The target is the bacterial ribonuclease VapC: MNIILLDTNIVSFLYKGDSRAKQYASYLQGQRLAISFMTVAELYQWAAVRRWGAGRKKQLEESLKANYIILAFNIELCQIWREIRAVRRARGKPISPQDAWIAATALQYKLPLVTHNPADFEDIQNLEVITAVS

The starting binder is a nanobody: QLQLVESGGGLVQAGGSMRLSCAASGSVSGYVMGWHRQAPGKQRELVAAIGGDGTNYDDSVKGRFTISRDNTKNTVYLQMNSLKVEDTAVYYCARSLGFYLDPDYWGQGTQVTVSS

The site covers a largely helical surface, spanning target L14 to Q29 and W52 to N67. The binder's CDR3 lies along the first stretch and reaches target N67, CDR1 meets the helix around target E62 to N67, and CDR2 sits by target Y15, W52 and R56. Numbering is sequential along each chain, and all mutations are in the binder. Every structure and effect on binding here is computed by a prediction model, not measured.

## Variant 1: L101F

Q: How does L101F rate as a change to predicted binding?

A: Very harmful, most likely. In CDR3, L101 rests against target L14 and A25. With phenylalanine the binder cannot be placed reliably, suggesting that the ring is too bulky for this hydrophobic patch.

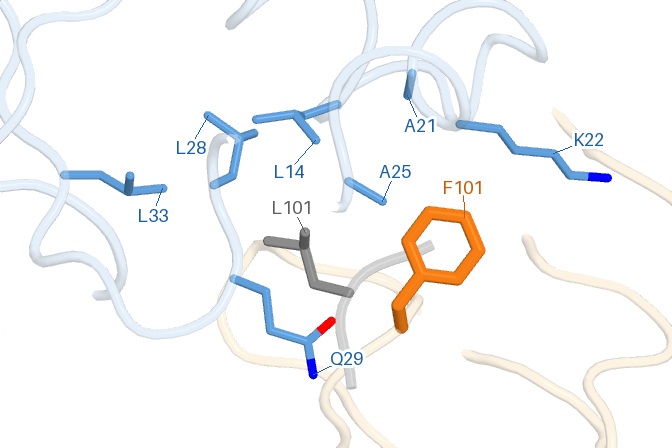
L101F near target L14, A25 and L28, with the old side chain gray, the new one orange and target residues blue. The close-ups each come from a single predicted structure, whose polar contacts are dashed; the text goes by what most predictions agree on, which may be fewer bonds.

## Variant 2: D53M

Q: Does D53M show enhanced predicted affinity over the current lead?

A: No, diminished. In CDR2, D53 forms a salt bridge with target R56 and touches target Y15 and W52. Methionine cannot pair charges, which may explain the drop, though its pose is uncertain.

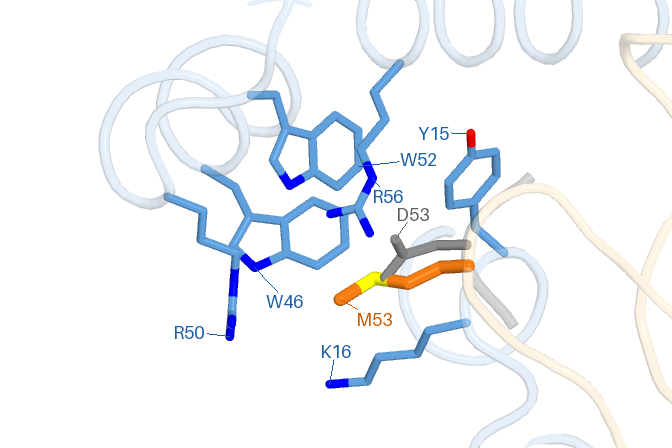
D53M near target Y15, W52 and R56.

## Variant 3: L97K

Q: Would L97K make the binder better?

A: Probably, yes, by a large predicted margin, and it becomes the current lead. Either residue at this CDR3 position touches target N67 and hydrogen-bonds to it through the backbone. Binder L101 gains contact with target L28, but the contacts do not explain so large a gain.

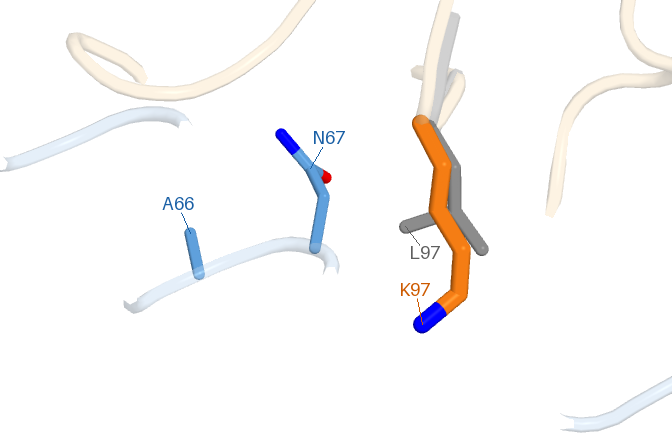
L97K beside target A66 and N67.

## Variant 4: F99I

Q: In the model, does F99I tighten or loosen the complex?

A: It loosens it. In CDR3, F99 lies across target Y15, K16 and G17 and shares a backbone hydrogen bond with target L14. Isoleucine keeps only the G17 contact, and binder K97 and Y100 lose their hydrogen bonds. New contacts around CDR2 do not compensate, so the ring may help seat CDR3.

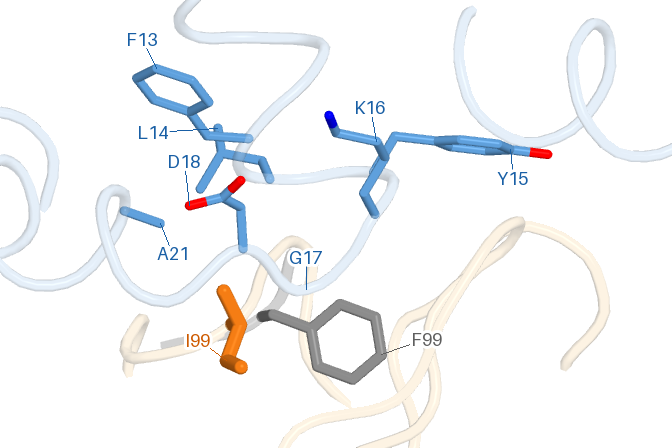
F99I beside target L14, Y15, K16 and G17.

## Variant 5: G52L

Q: Does G52L help or hurt predicted binding?

A: It hurts badly. In CDR2, G52 only grazes target Y15 and Q59. Leucine leaves no dependable pose, perhaps because there is no room for its side chain.

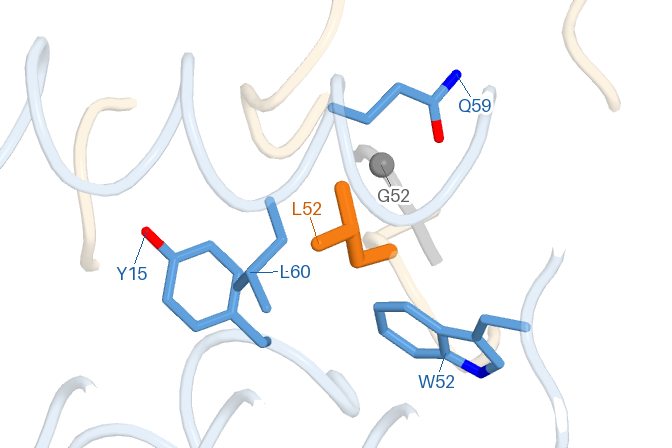
G52L near target Y15, W52 and Q59.

## Variant 6: G30L

Q: Does G30L make the modelled association less stable?

A: Yes, much less stable. In CDR1, the backbone of G30 hydrogen-bonds to target N67. With leucine the model finds no convincing arrangement, possibly because the side chain crowds the target helix.

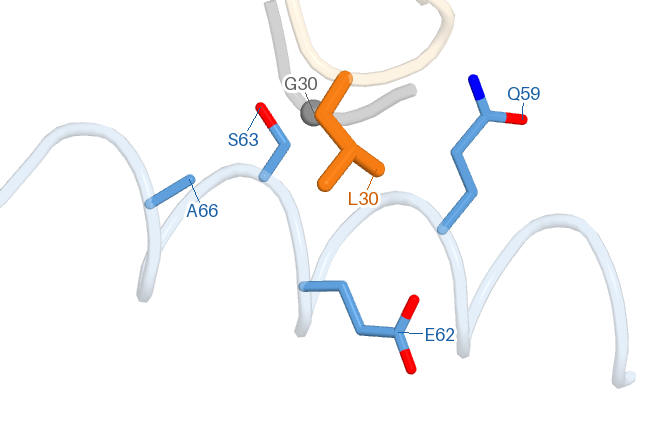
G30L facing target E62, S63 and A66.

## Variant 7: S96D

Q: How does S96D rate for predicted binding?

A: Most likely very harmful. In CDR3, S96 just brushes target N67, and aspartate finds no lasting partner on the target. Binder K97 stops packing against target N67, and binder F99 loses its backbone bond to target L14, suggesting an indirect disturbance of the loop.

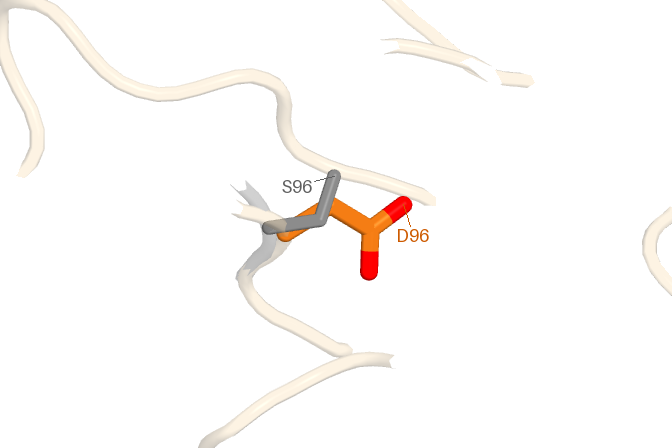
S96D, with no target residue close enough to be drawn.

## Variant 8: G98V

Q: Is G98V expected to enhance affinity over the current lead?

A: Yes, and it joins L97K in the current lead. In CDR3, glycine hardly reaches target L14, whereas valine packs against it, plausibly filling a hydrophobic gap. Meanwhile, binder L101 gives up its contact with target L14, and binder Y100 trades target S19 for D18.

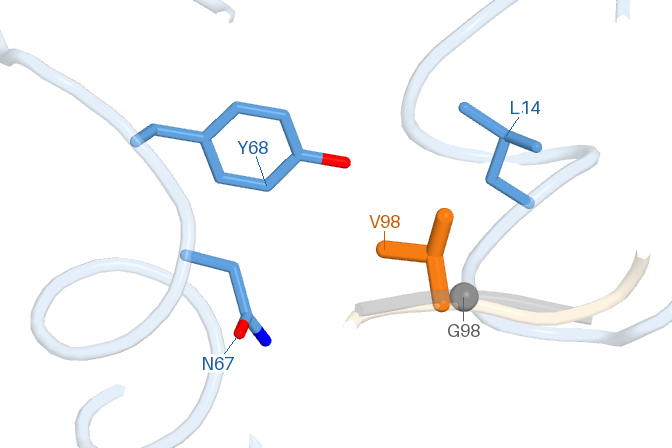
G98V near target L14, N67 and Y68.

## Variant 9: Y100W

Q: Would Y100W improve the binder?

A: Probably not; it looks far worse in the model. In CDR3, Y100 nestles against target G17, D18, A21 and K22 and hydrogen-bonds to the G17 backbone. Tryptophan yields no trustworthy pose; its larger ring system, lacking a hydroxyl, may not fit.

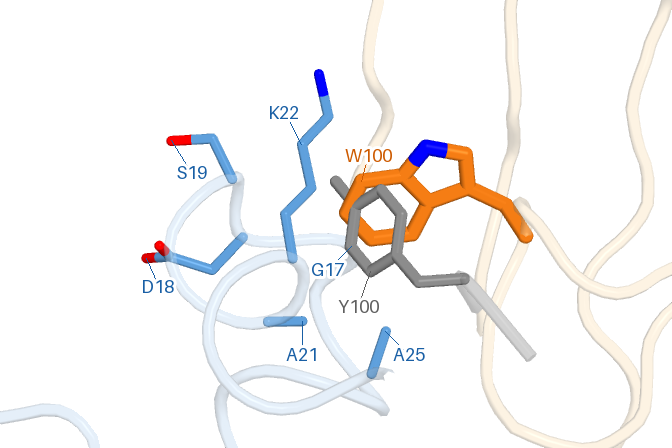
Y100W among target G17, D18, A21 and K22.

## Variant 10: K97L

Q: Does the reversal K97L tighten or loosen the modelled complex?

A: It loosens it greatly. Leucine keeps the backbone bond to target N67 but stops packing there, while binder V98 picks up that contact. This modest shift leaves the cause unclear, though the position may prefer a charged side chain to a greasy one.

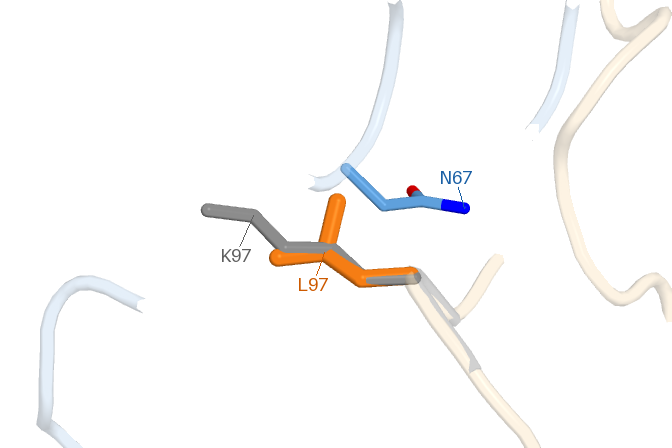
K97L beside target N67.

## Variant 11: F99W

Q: Is F99W predicted to help or hurt?

A: It hurts. Tryptophan keeps contact with target L14, Y15 and G17 and makes a backbone bond to L14, but loses target K16. As isoleucine also falls short, phenylalanine's particular shape seems to matter.

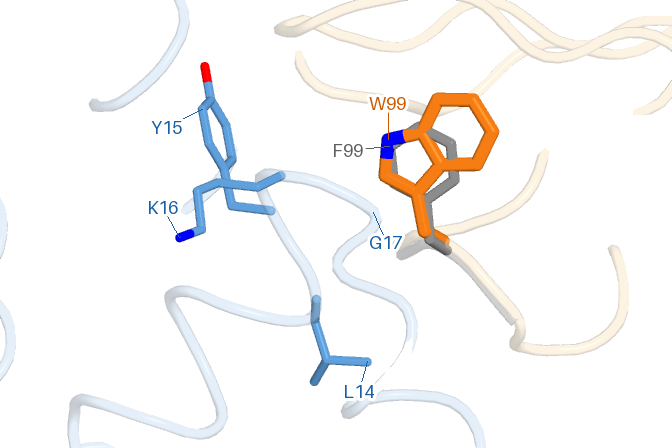
F99W beside target L14, Y15, K16 and G17.

## Variant 12: D102K

Q: Does D102K make the association less stable?

A: No, computed stability is about the same, and the current lead keeps D102. Both residues at this CDR3 position touch target Q29 and bond to it through their backbone, which may be why reversing the charge matters little.

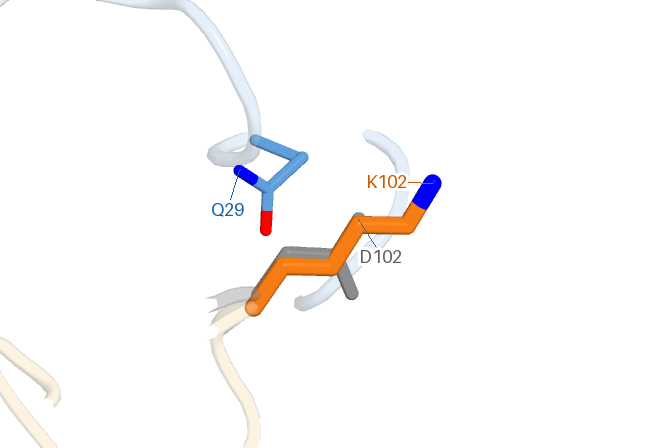
D102K beside target Q29.

## Variant 13: Y100K

Q: How does Y100K rate as a change to modelled binding?

A: Very harmful, most likely. No reliable pose emerges. Flexible, charged lysine presumably cannot reproduce tyrosine's flat packing by target A21 and K22 while also bonding to target G17.

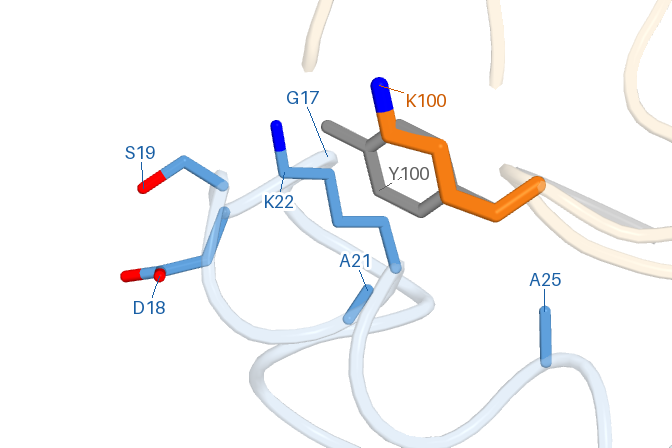
Y100K among target G17, D18, A21 and K22.

## Variant 14: L101T

Q: Does L101T show higher predicted affinity than the current lead?

A: No, far lower. L101 now packs against target A25 and L28, whereas threonine holds no consistent contact, and binder D102 lets go of target Q29. Threonine appears too small and polar for this patch.

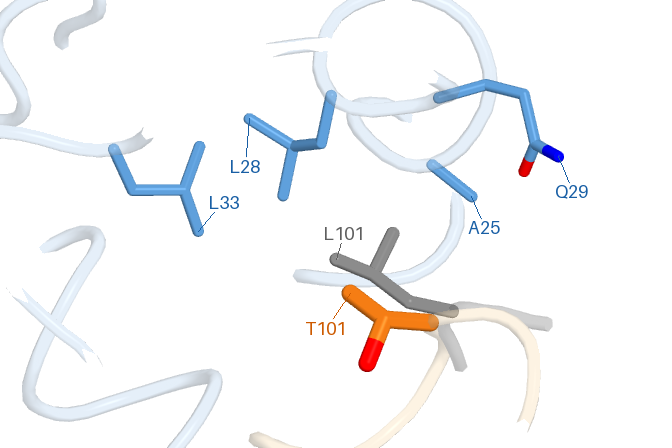
L101T near target A25, L28 and Q29.

## Variant 15: Y100F

Q: Would Y100F make a better binder?

A: Probably not; the prediction is far worse. Phenylalanine retains the packing against target G17, D18, A21 and K22 but loses the hydrogen bond to the G17 backbone. Only the hydroxyl is removed, which points to that bond as important.

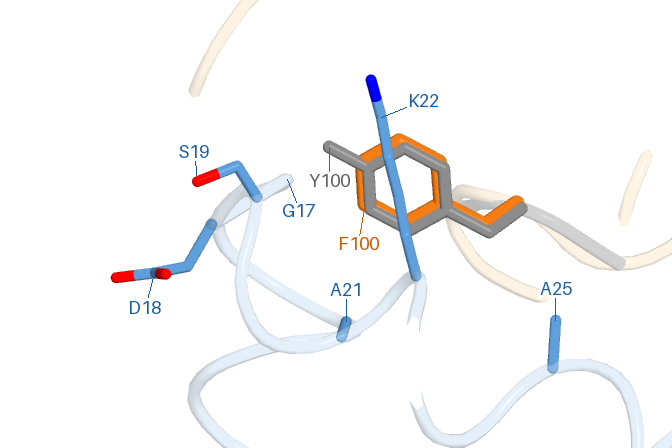
Y100F among target G17, D18, A21 and K22.

## Variant 16: G30P

Q: In the model, does G30P tighten or loosen the complex?

A: It tightens it, and joins L97K and G98V in the current lead. Proline keeps the backbone bond to target N67 and adds packing against target E62 and A66. Binder S29 gains a backbone bond to target Q59, and binder Y31 reaches target N67. The compact ring may steady CDR1 and fit where leucine does not.

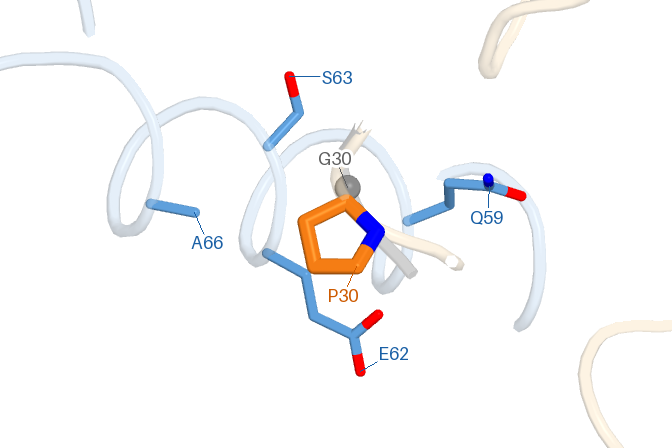
G30P facing target Q59, E62 and A66.

## Variant 17: Y100F with P30

Q: With P30 in place, does Y100F help or hurt predicted binding?

A: It hurts. Y100 now hydrogen-bonds to the backbones of target G17 and D18. Phenylalanine loses these bonds and touches only target G17 and K22. Binder K97 and F99 also shed contacts, and new CDR2 links to target Y15 and R50 do not make up the difference. Again, the hydroxyl seems to anchor CDR3.

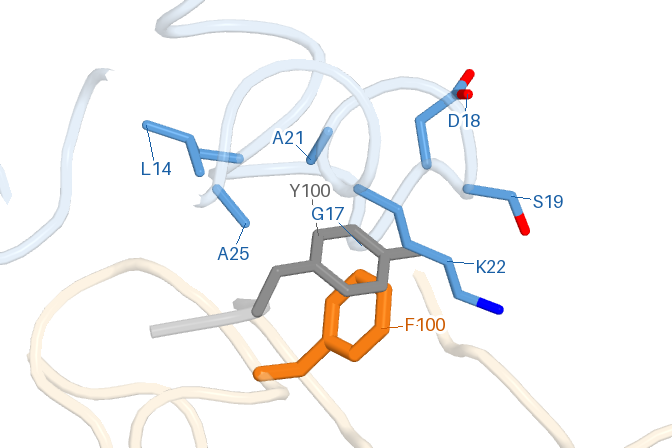
Y100F near target G17, D18, A21 and K22.

## Variant 18: K97R

Q: Does K97R destabilize the modelled association?

A: No, stability is about the same, so K97 stays. Arginine keeps the backbone bond to target N67, packs against target L33 instead of N67, and bonds to the backbone of target Q31. The new contacts bring no clear gain, hinting that the shared positive charge or polarity matters more.

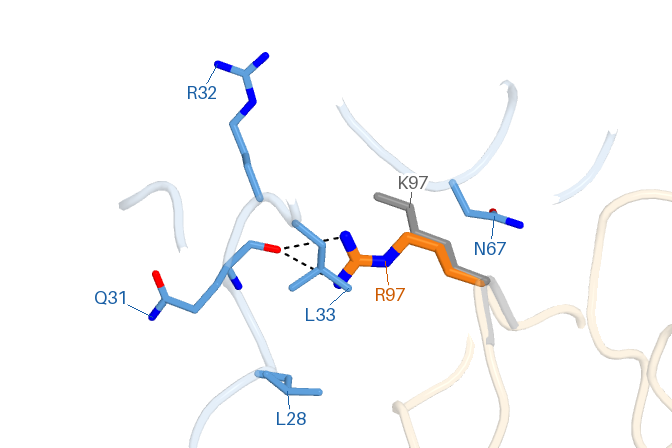
K97R near target Q31, L33 and N67.

## The overall best design

The best design carries G30P, L97K and G98V, has a confidently modelled interface, and is predicted to bind far better than the start: QLQLVESGGGLVQAGGSMRLSCAASGSVSPYVMGWHRQAPGKQRELVAAIGGDGTNYDDSVKGRFTISRDNTKNTVYLQMNSLKVEDTAVYYCARSKVFYLDPDYWGQGTQVTVSS

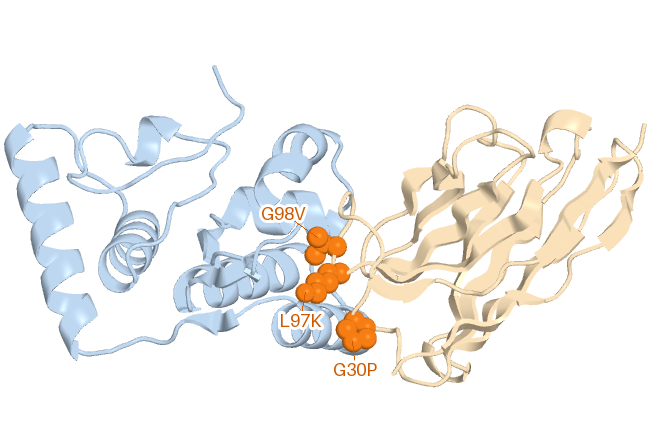
The final complex, with the target pale blue, the binder pale orange and the side chains from G30P, L97K and G98V as orange spheres.

## What VapC wants from a binder

The predictions favor a closely fitted CDR3: valine at 98 against target L14, phenylalanine at 99 across target L14 to G17, tyrosine at 100 bonding to the target backbone at G17 and D18, and leucine at 101 against target A25 and L28. Position 97 does best with lysine or arginine, while 102 accepts aspartate or lysine. Outside CDR3, they favor proline at 30 against the target helix, glycine at 52, and aspartate at 53 opposite target R56.

They argue against leucine at 30, 52 or 97, aspartate at 96, methionine at 53, losing the hydroxyl at 100, and moving to larger or smaller side chains at 99 to 101.